Biochemist: The target is a lipocalin-like domain-containing protein from Chitinibacter: MNSNPFIGAWQLVSGEIAEPGEAIKPYNMNELQSRKVISAQSFSFVTLLRGAFYSAASGGYRFDQTSYTETPALASWGEMNGAEFTFTYRIAGDEWHNERFNAAGERVEYEIWRRVSA

The starting antibody Fv, numbered sequentially along each chain, is: VH: QVHLEESGGGLVKPGGSLRLSCVASGFTFRSYEMSWIRQAPGKGLEWLSYIDFSGSSTSNADSMKGRFTISRDNARSSLYLQVHSLRVEDTAVYYCARGGNALVPDPHYFQHWGQGTLVTVSS VL: QSALTQPPSASGTPGQRVTISCSGSSSSGRIANLHWYQQLPGTAPKLLIYSNNERPSGVPDRFSGSRSGTSASLAISGLRSEDEADYYCAALDIVTLLWVFGTGTKVTVL

Folding the sequences together gives this model.
């Protein structure tokens, strides 16, 4: 019955990010912590950096065989206006890999999440 | 495209005050440390002040302590410098500059700069 | 207190190699990685070299940086007229946690 592999709690294990025109760089995981909780209809996450609040959001999501899209309804960084954040994903066991690409086909974001007990 | 735009410069008398602003676009402002740097006419670059990603940690060059207050508004992607008790030697172009990305371990250079705003202090 | 000292000027003819030094004035262990900025006349500074010897995208490979101890060097090979600018080294002073810019070097193309 349940074909939704995203439901559950996830901890950020690693990631990389690039701003436009800049080299991709790995996160400093010694200082960054993030938890994502996914229900059947909703996502939420909280991210701390150096023990201080960095960001949080919640909203709806959808997925197909290769893509996972979040649509925040609430976000700490301001305007949502129907914005969507689409990743190419794969889930293998307890690991969820998300990648995001710019219009030129370059990877600008890569995250690895690991499933955790709620 | 990353863009930083300063404003709020102008002519002011000694002892006066100004509030400089810097509006950022084209990048995730809340992730970045920010600085103000100035350059007096015919002189070199002088770093003035730093603010971390959250706005909770700041530092100022020793010569500026007590007169300059840096702040930021992450929701508006804006950086500010409040400057008090201005002196003739504060005449300079004031630049905002994007520092390190706090999410990554690459902390200590200024890759993007605004075009600057001129502050002239004269009697 | 750390200071970064550069020669006030350097010059060369087109095609030559010009080298600019940057040296610490107090303690060899106080300065983190060194960075270099180019400032063309009438413009804002531009990052030229970061982390001692890395080039950001868009910077030609004729610009190179090196570092030994508290001394660093920017080299411009194949000098061109558009390289006429002021050049600044910079670093974080890890004892005071304050940024330090070098005194600046004006490069003239003869």
């Amino acid at each position: 019955m349940n074909s939704n592999p995203f439901i559950g709690a996830w901890q950020l294990v690693s990631g990389e990010i690039a701003e436009p025109g800049e080299a991709i760089k790995p996160y400093n995981m010694n200082e960054l912590q993030s938890r994502k909780v996914i229900s059947a209809q909703s996502f939420s996450f909280v991210t701390l950096l150096r023990g201080a609040f960095y960001s949080a959001a919640s909203g709806g999501y959808r997925f197909d065989q290769t893509s996972y899209t979040e649509t925040p309804a609430l976000a700490s960084w301001g305007e949502m206006n129907g914005a969507e954040f689409t990743f190419t994903y794969r889930i293998a066991g307890d690991e969820w890999h998300n990648e995001r690409f710019n219009a030129a086909g370059e990877r600008v974001e890569y995250e690895i999440w690991r499933r955790v007990s709620a | 495209q990353v863009h930083l735009e300063e404003s709020g410069g102008g002519l002011v008398k000694p002892g006066g005050s100004l509030r400089l602003s810097c509006v950022a676009s084209g990048f995730t402002f809340r992730s970045y440390e920010m600085s103000w740097i100035r350059q007096a006419p015919g002189k070199g670059l002088e770093w003035l002040s730093y603010i971390d990603f959250s706005g909770s940690s700041t530092s100022n060059a020793d010569s500026m302590k007590g007169r300059f207050t840096i702040s930021r508004d992450n929701a508006r992607s804006s950086l500010y410098l409040q400057v008090h008790s201005l002196r003739v030697e504060d005449t300079a172009v004031y630049y905002c500059a994007r520092g390190g990305n706090a999410l990554v371990p690459d902390p200590h250079y200024f890759q993007h700069w605004g075009q600057g705003t001129l502050v002239t202090v004269s009697s | 207190q750390s200071a970064l000292t550069q020669p006030p000027s350097a010059s060369g003819t087109p095609g030559q190699r010009v080298t600019i030094s940057c040296s610490g004035s107090s303690s060899s262990g106080r300065i983190a990685n060194l960075h270099w900025y180019q400032q063309l006349p009438g413009t804002a500074p531009k990052l030229l070299i970061y982390s001692n010897n890395e080039r950001p995208s868009g910077v030609p490979d004729r610009f190179s940086g090196s570092r030994s101890g508290t001394s660093a060097s920017l080299a411009i090979s194949g000098l061109r007229s558009e390289d006429e600018a002021d050049y600044y080294c910079a670093a974080l002073d890890i004892v005071t946690l304050l940024w330090v810019f070098g005194t600046g070097t004006k490069v003239t193309v003869l």

Structural biologist: Every structure and effect here comes from comparing computed interfaces, not from measurement.

Biochemist: In the first trial, how would binding shift with VH R30->Y in CDR-H1 and VH F53->L in CDR-H2?

Structural biologist: It is predicted to weaken, so the start remains our working design. Originally, VH R30 lies against target Y54 and W77, and VH F53 against target L49 and Y54. The variant cannot be placed reliably, so its contacts offer no explanation.

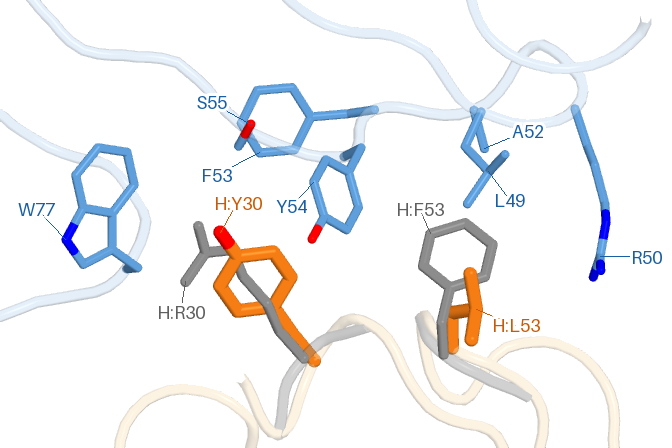
VH R30->Y and F53->L, overlaid on the earlier pose near target L49, Y54 and W77, with old side chains gray, new ones orange and target residues blue. Throughout, dashed lines are the polar contacts of just the one model drawn; the description keeps to bonds found in a majority of the models.

Biochemist: Would VH E33->D, in CDR-H1, bind better or worse?

Structural biologist: Far better, by prediction, and it becomes the working design. Both acids form a salt bridge with target R50, but aspartate is one carbon shorter, which may let the surfaces seat better. VH F53 now also meets target R50, and VH T28 gains a backbone hydrogen bond to target E19.

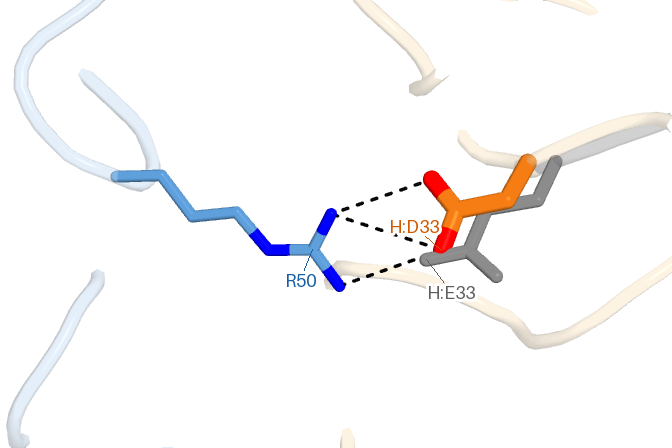
VH E33->D beside target R50.

Biochemist: Do VH A102->P and Q111->V, both in CDR-H3, cost affinity?

Structural biologist: No, predicted affinity rises greatly, and both are kept. VH A102 touches target L49; proline reaches target Y54 too, and may stiffen the loop. VH 111 only grazes target E22 either way. VH R98 gains a salt bridge with target E19, while VH T28 trades that residue for target W77. Proline is the tempting explanation, but neither substitution is tested alone.

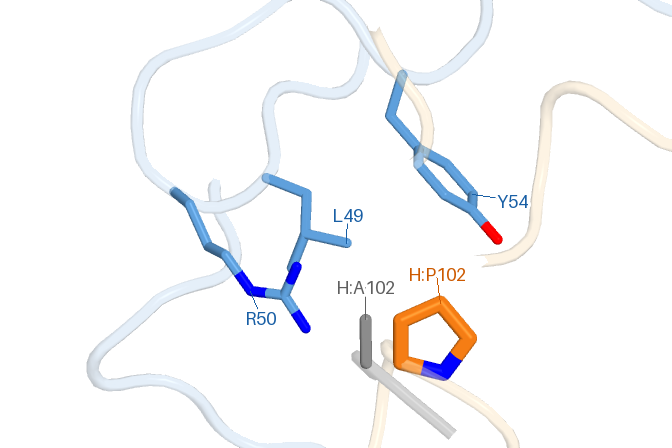
VH A102->P near target L49, R50 and Y54.

Biochemist: What would VH S31->R, in CDR-H1, do to binding?

Structural biologist: Predicted binding hardly shifts, so serine stays. Both residues rest on target Y54 and hydrogen-bond to it through their backbone, which needs no particular side chain. Arginine also reaches target W77, without evident benefit.

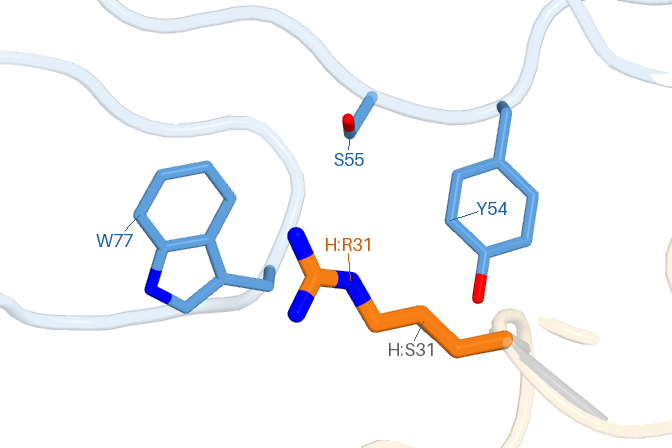
VH S31->R near target Y54 and W77.

Biochemist: Is VH G99->V with V111->E, both in CDR-H3, better or worse than the working design?

Structural biologist: Far worse in the model, so we keep neither. The antibody takes a different pose. VH 99 has no stable target contact before or after, and VH 111 loses its faint touch on target E22. Valine might distort the loop, or glutamate repel that target acid, but the contacts don't settle it.

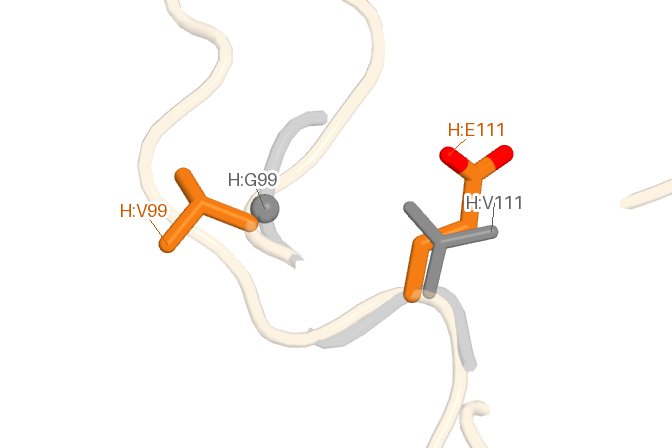
VH G99->V and V111->E, with the old binder overlaid on the new pose and no target residue close enough to draw.

Biochemist: Is affinity lost with VH T28->I in CDR-H1 and VH Y50->F in CDR-H2?

Structural biologist: No, predicted affinity is preserved, though neither is adopted. Isoleucine sits against target W77 as threonine does. Phenylalanine lacks the hydroxyl through which VH Y50 hydrogen-bonds to target R50, so that bond seems dispensable in this pairing.

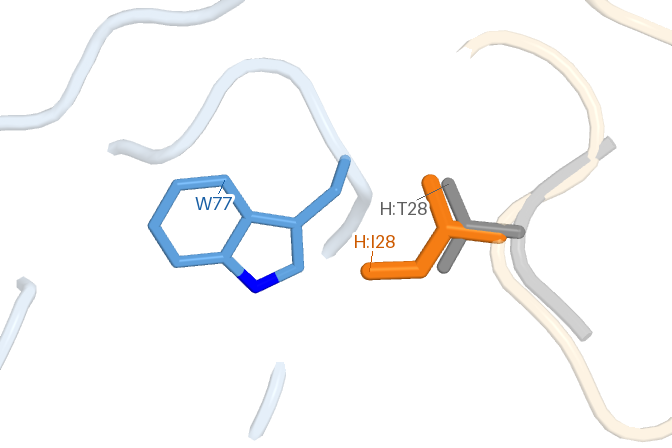
VH T28->I beside target W77.

Biochemist: How would binding respond to VH D33->E together with VL E54->K in CDR-L2?

Structural biologist: It is predicted to weaken sharply, and both are dropped. The pose shifts, VH 33 loses its salt bridge with target R50, and VL 54 no longer brushes target A23 and K25. This fits the earlier preference for aspartate, though a new lysine near target K25 could also hurt.

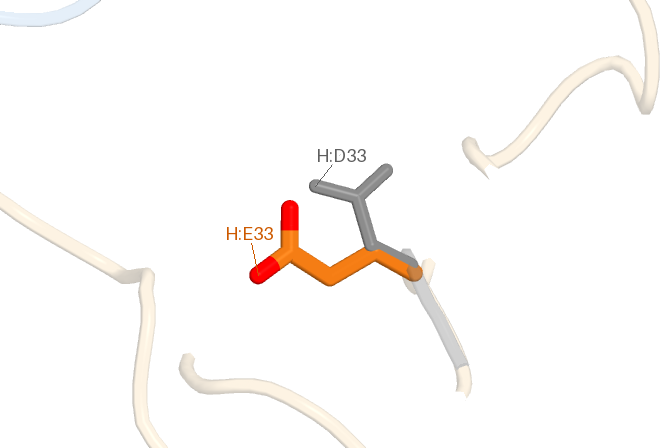
VH D33->E, with the old binder overlaid on the new pose and no target residue within drawing range.

Biochemist: Would VH R30->N with the framework substitution VL Y50->R bind better or worse?

Structural biologist: Worse, the model suggests, so neither stays. VH R30 lies along target S76 and W77, hydrogen-bonding to the former's backbone. VL Y50 rests on target E22 and hydrogen-bonds to the backbone of target A23. The variant sits differently, and neither replacement holds a contact.

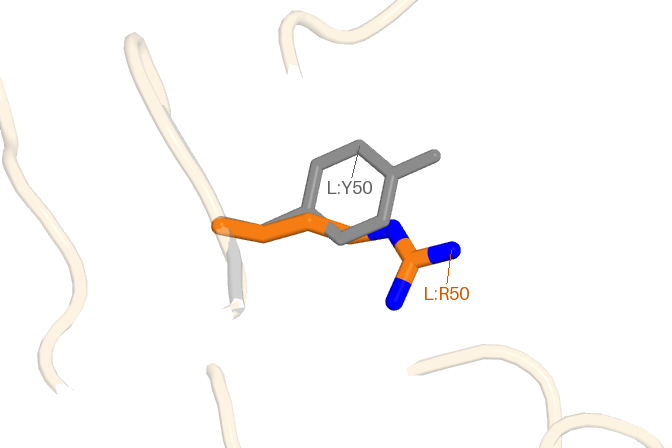
VL Y50->R, with the old binder overlaid on the new pose and no target residue near enough to show.

Biochemist: Does VH S31->T with F53->L lose affinity?

Structural biologist: Yes, predicted affinity falls, and we discard both. Threonine still touches target Y54 but loses the backbone hydrogen bond. VH F53 spans target L49, A52 and Y54, whereas leucine reaches only the first. The broad ring probably covers this hydrophobic patch better, though leucine is never tried alone.

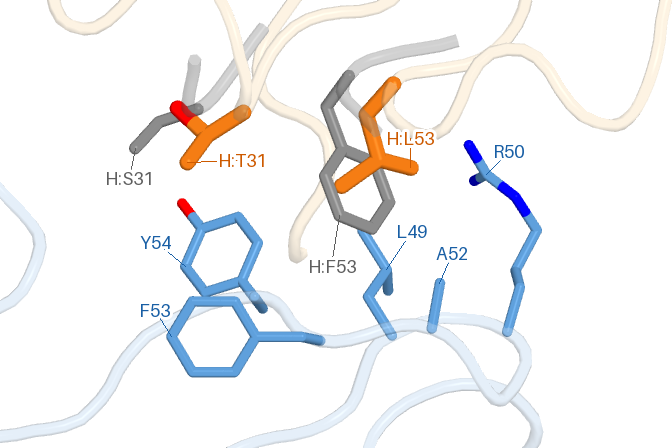
VH S31->T and F53->L near target L49, A52 and Y54.

Biochemist: How would binding change with VH R98->N in CDR-H3 and VL P56->Q in CDR-L2?

Structural biologist: It is expected to weaken greatly, so the working design stands. Short, neutral asparagine loses arginine's salt bridge with target E19. VL P56 skims target G21, and glutamine merely skims target E22 as well. The missing charge pair is the likelier cause.

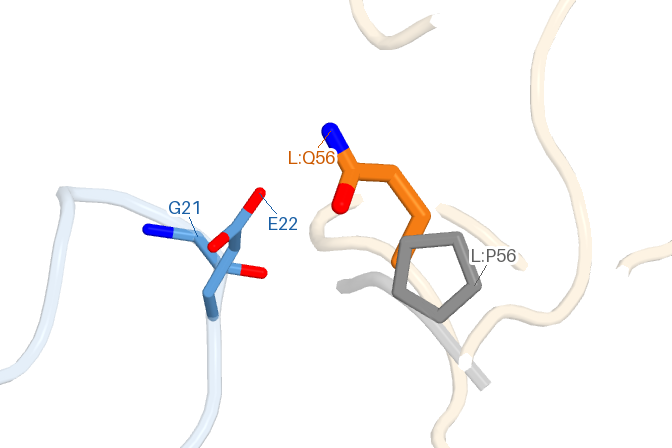
VL P56->Q near target G21 and E22.

Biochemist: Better or worse with VH R30->L and VH Y50->D?

Structural biologist: Far worse, by prediction, and neither is retained. Leucine stays against target W77 but loses arginine's contacts with target S76. Aspartate fails to engage target R50 despite its opposite charge. Since phenylalanine at VH 50 is tolerated, the ring may matter more than the hydrogen bond, but the two substitutions can't be separated.

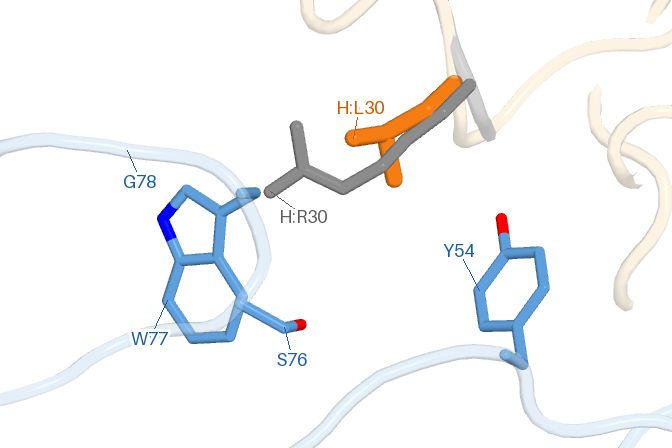
VH R30->L near target S76 and W77.

Biochemist: Do VH P105->V in CDR-H3 and VL L92->V in CDR-L3 cost affinity?

Structural biologist: No, predicted affinity rises, and both join the working design. VH P105 simply rests on target N28. Valine keeps that contact, adds one with target P26, and hydrogen-bonds through its backbone to target K25 and P26. VH D106 and Y109 also gain hydrogen bonds to target K25. Unlike proline, valine has a backbone NH to donate, which may help the loops pair. VL 92 makes no lasting target contact either way, though an indirect contribution remains possible.

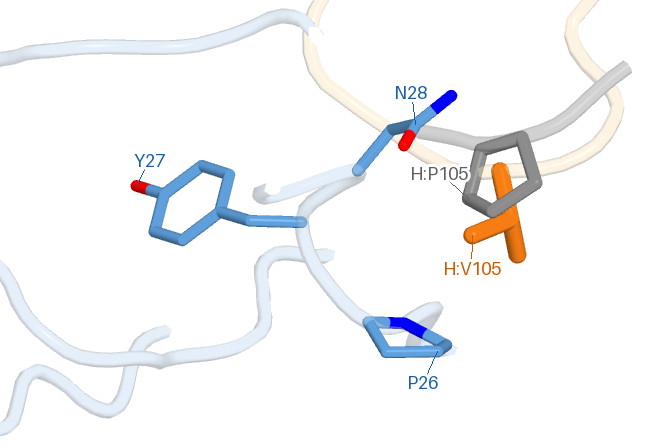
VH P105->V beside target P26, Y27 and N28.

Biochemist: What happens to binding with VH S54->F in CDR-H2 and VH L103->M in CDR-H3?

Structural biologist: Little, according to the model, so neither is taken up. Phenylalanine turns a glancing contact with target A52 into a firmer one. Methionine keeps leucine's contacts with target Y27, L32 and Y54 and its backbone bond to target N28, but loses target L49. Either both are tolerated or their effects cancel.

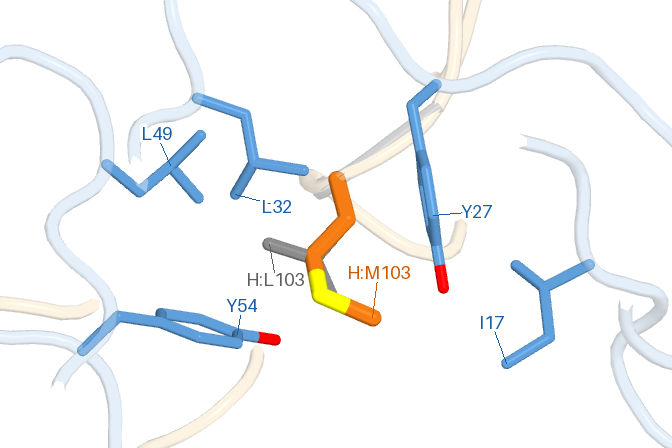
VH L103->M among target Y27, L32, L49 and Y54.

Biochemist: Would VH D33->Q with V104->W in CDR-H3 bind better or worse?

Structural biologist: Far worse in the prediction, so both are set aside. Neutral glutamine loses the salt bridge with target R50. VH V104 lies against target K25 and P26; tryptophan exchanges the latter for target E19 and hydrogen-bonds to the backbone of target I17. The bridge from VH R98 to target E19 also disappears, perhaps crowded out by the large ring.

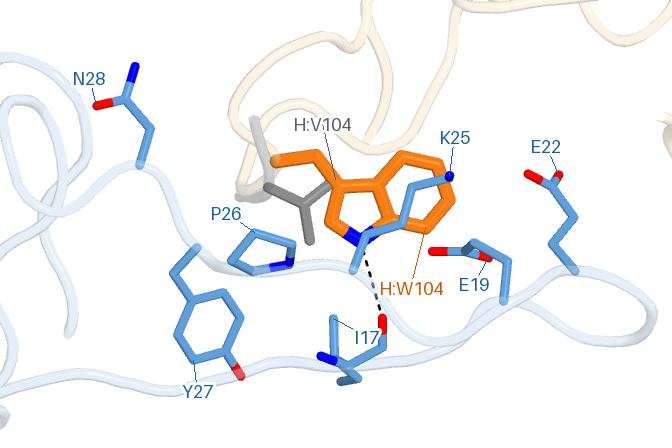
VH V104->W near target I17, E19, K25 and P26.

Biochemist: Does VH Y109->D, in CDR-H3, lose affinity?

Structural biologist: Yes, the predicted loss is large, and tyrosine stays. It hydrogen-bonds to target E22 and K25, while aspartate holds neither, probably being too short and repelled by the glutamate. Farther away, VH S31 loses its backbone bond to target Y54, suggesting the effect spreads across the interface.

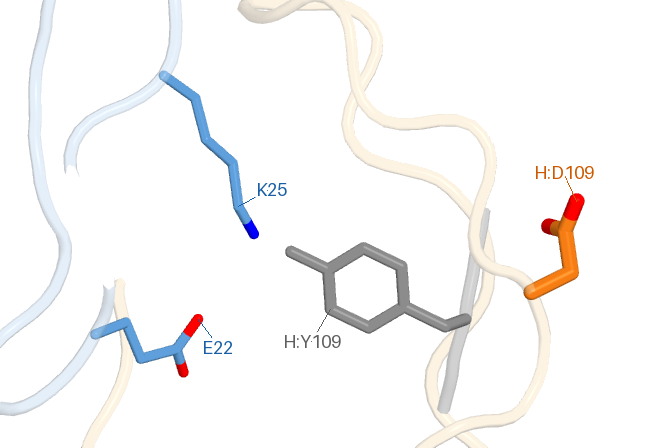
VH Y109->D near target E22 and K25.

Biochemist: How would binding shift with VH S31->Y and VL Y50->R?

Structural biologist: It is predicted to weaken, so we keep neither. Tyrosine retains serine's contacts with target Y54 and adds target S55, S76 and W77. Arginine forms a salt bridge with target E22, but loses the bond to target A23 and approaches the like charge of target K25. VH R98 loses target E19, and VH Y109 its bond to target E22. Those disruptions may outweigh the new contacts.

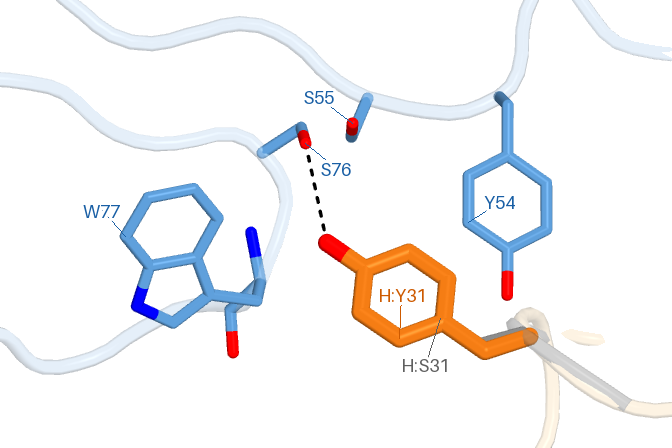
VH S31->Y near target Y54, S55, S76 and W77.

Biochemist: And would VH Y109->D with VL P56->A be better or worse?

Structural biologist: Far worse, as modelled, and neither is kept. The hydrogen bonds from VH 109 to target E22 and K25 vanish again, and alanine loses proline's light touch on target G21. The aspartate causes a large predicted loss alone, so it could account for this result.

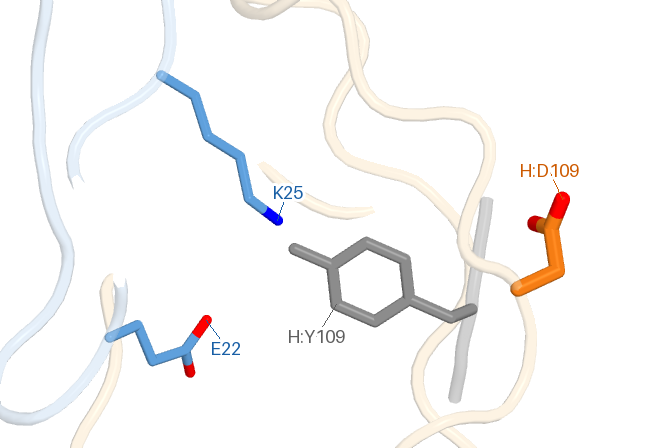
VH Y109->D, from the variant with VL P56->A, near target E22 and K25.

Biochemist: Which design is best overall?

Structural biologist: The one carrying VH E33->D, A102->P, P105->V and Q111->V, plus VL L92->V. It is predicted to bind far better than the start, with a confidently modelled interface: VH: QVHLEESGGGLVKPGGSLRLSCVASGFTFRSYDMSWIRQAPGKGLEWLSYIDFSGSSTSNADSMKGRFTISRDNARSSLYLQVHSLRVEDTAVYYCARGGNPLVVDPHYFVHWGQGTLVTVSS VL: QSALTQPPSASGTPGQRVTISCSGSSSSGRIANLHWYQQLPGTAPKLLIYSNNERPSGVPDRFSGSRSGTSASLAISGLRSEDEADYYCAAVDIVTLLWVFGTGTKVTVL

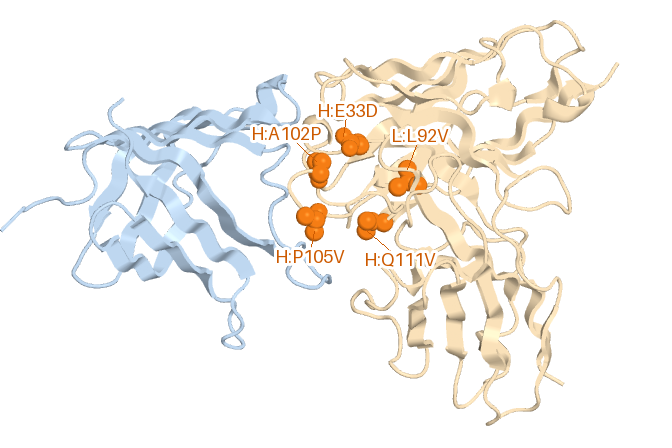
The final complex, with the target pale blue, the binder pale orange and side chains that differ from the start as orange spheres.

Biochemist: What does this target want from a binder?

Structural biologist: The predictions favor a hydrophobic center with well-placed polar partners around it. VH F53, P102 and L103 cover the patch around target L49 and Y54, with an aromatic ring apparently preferred at VH 53. VH L103 and V105 pair backbones with target N28 and P26, so a free NH at VH 105 looks useful.

The clearest preferences, each isolated by a single substitution, are a short acid at VH 33 facing target R50, and tyrosine over aspartate at VH 109 facing target E22 and K25. Paired substitutions suggest keeping arginine at VH 98 for target E19, arginine at VH 30, and aromatic rings at VH 50 and VL 50.

The predictions disfavor disrupting those charge pairs and, less certainly, adding bulk at VH 99 or 104 or positive charge beside target K25. Extra contacts around target W77 bring no evident gain by themselves.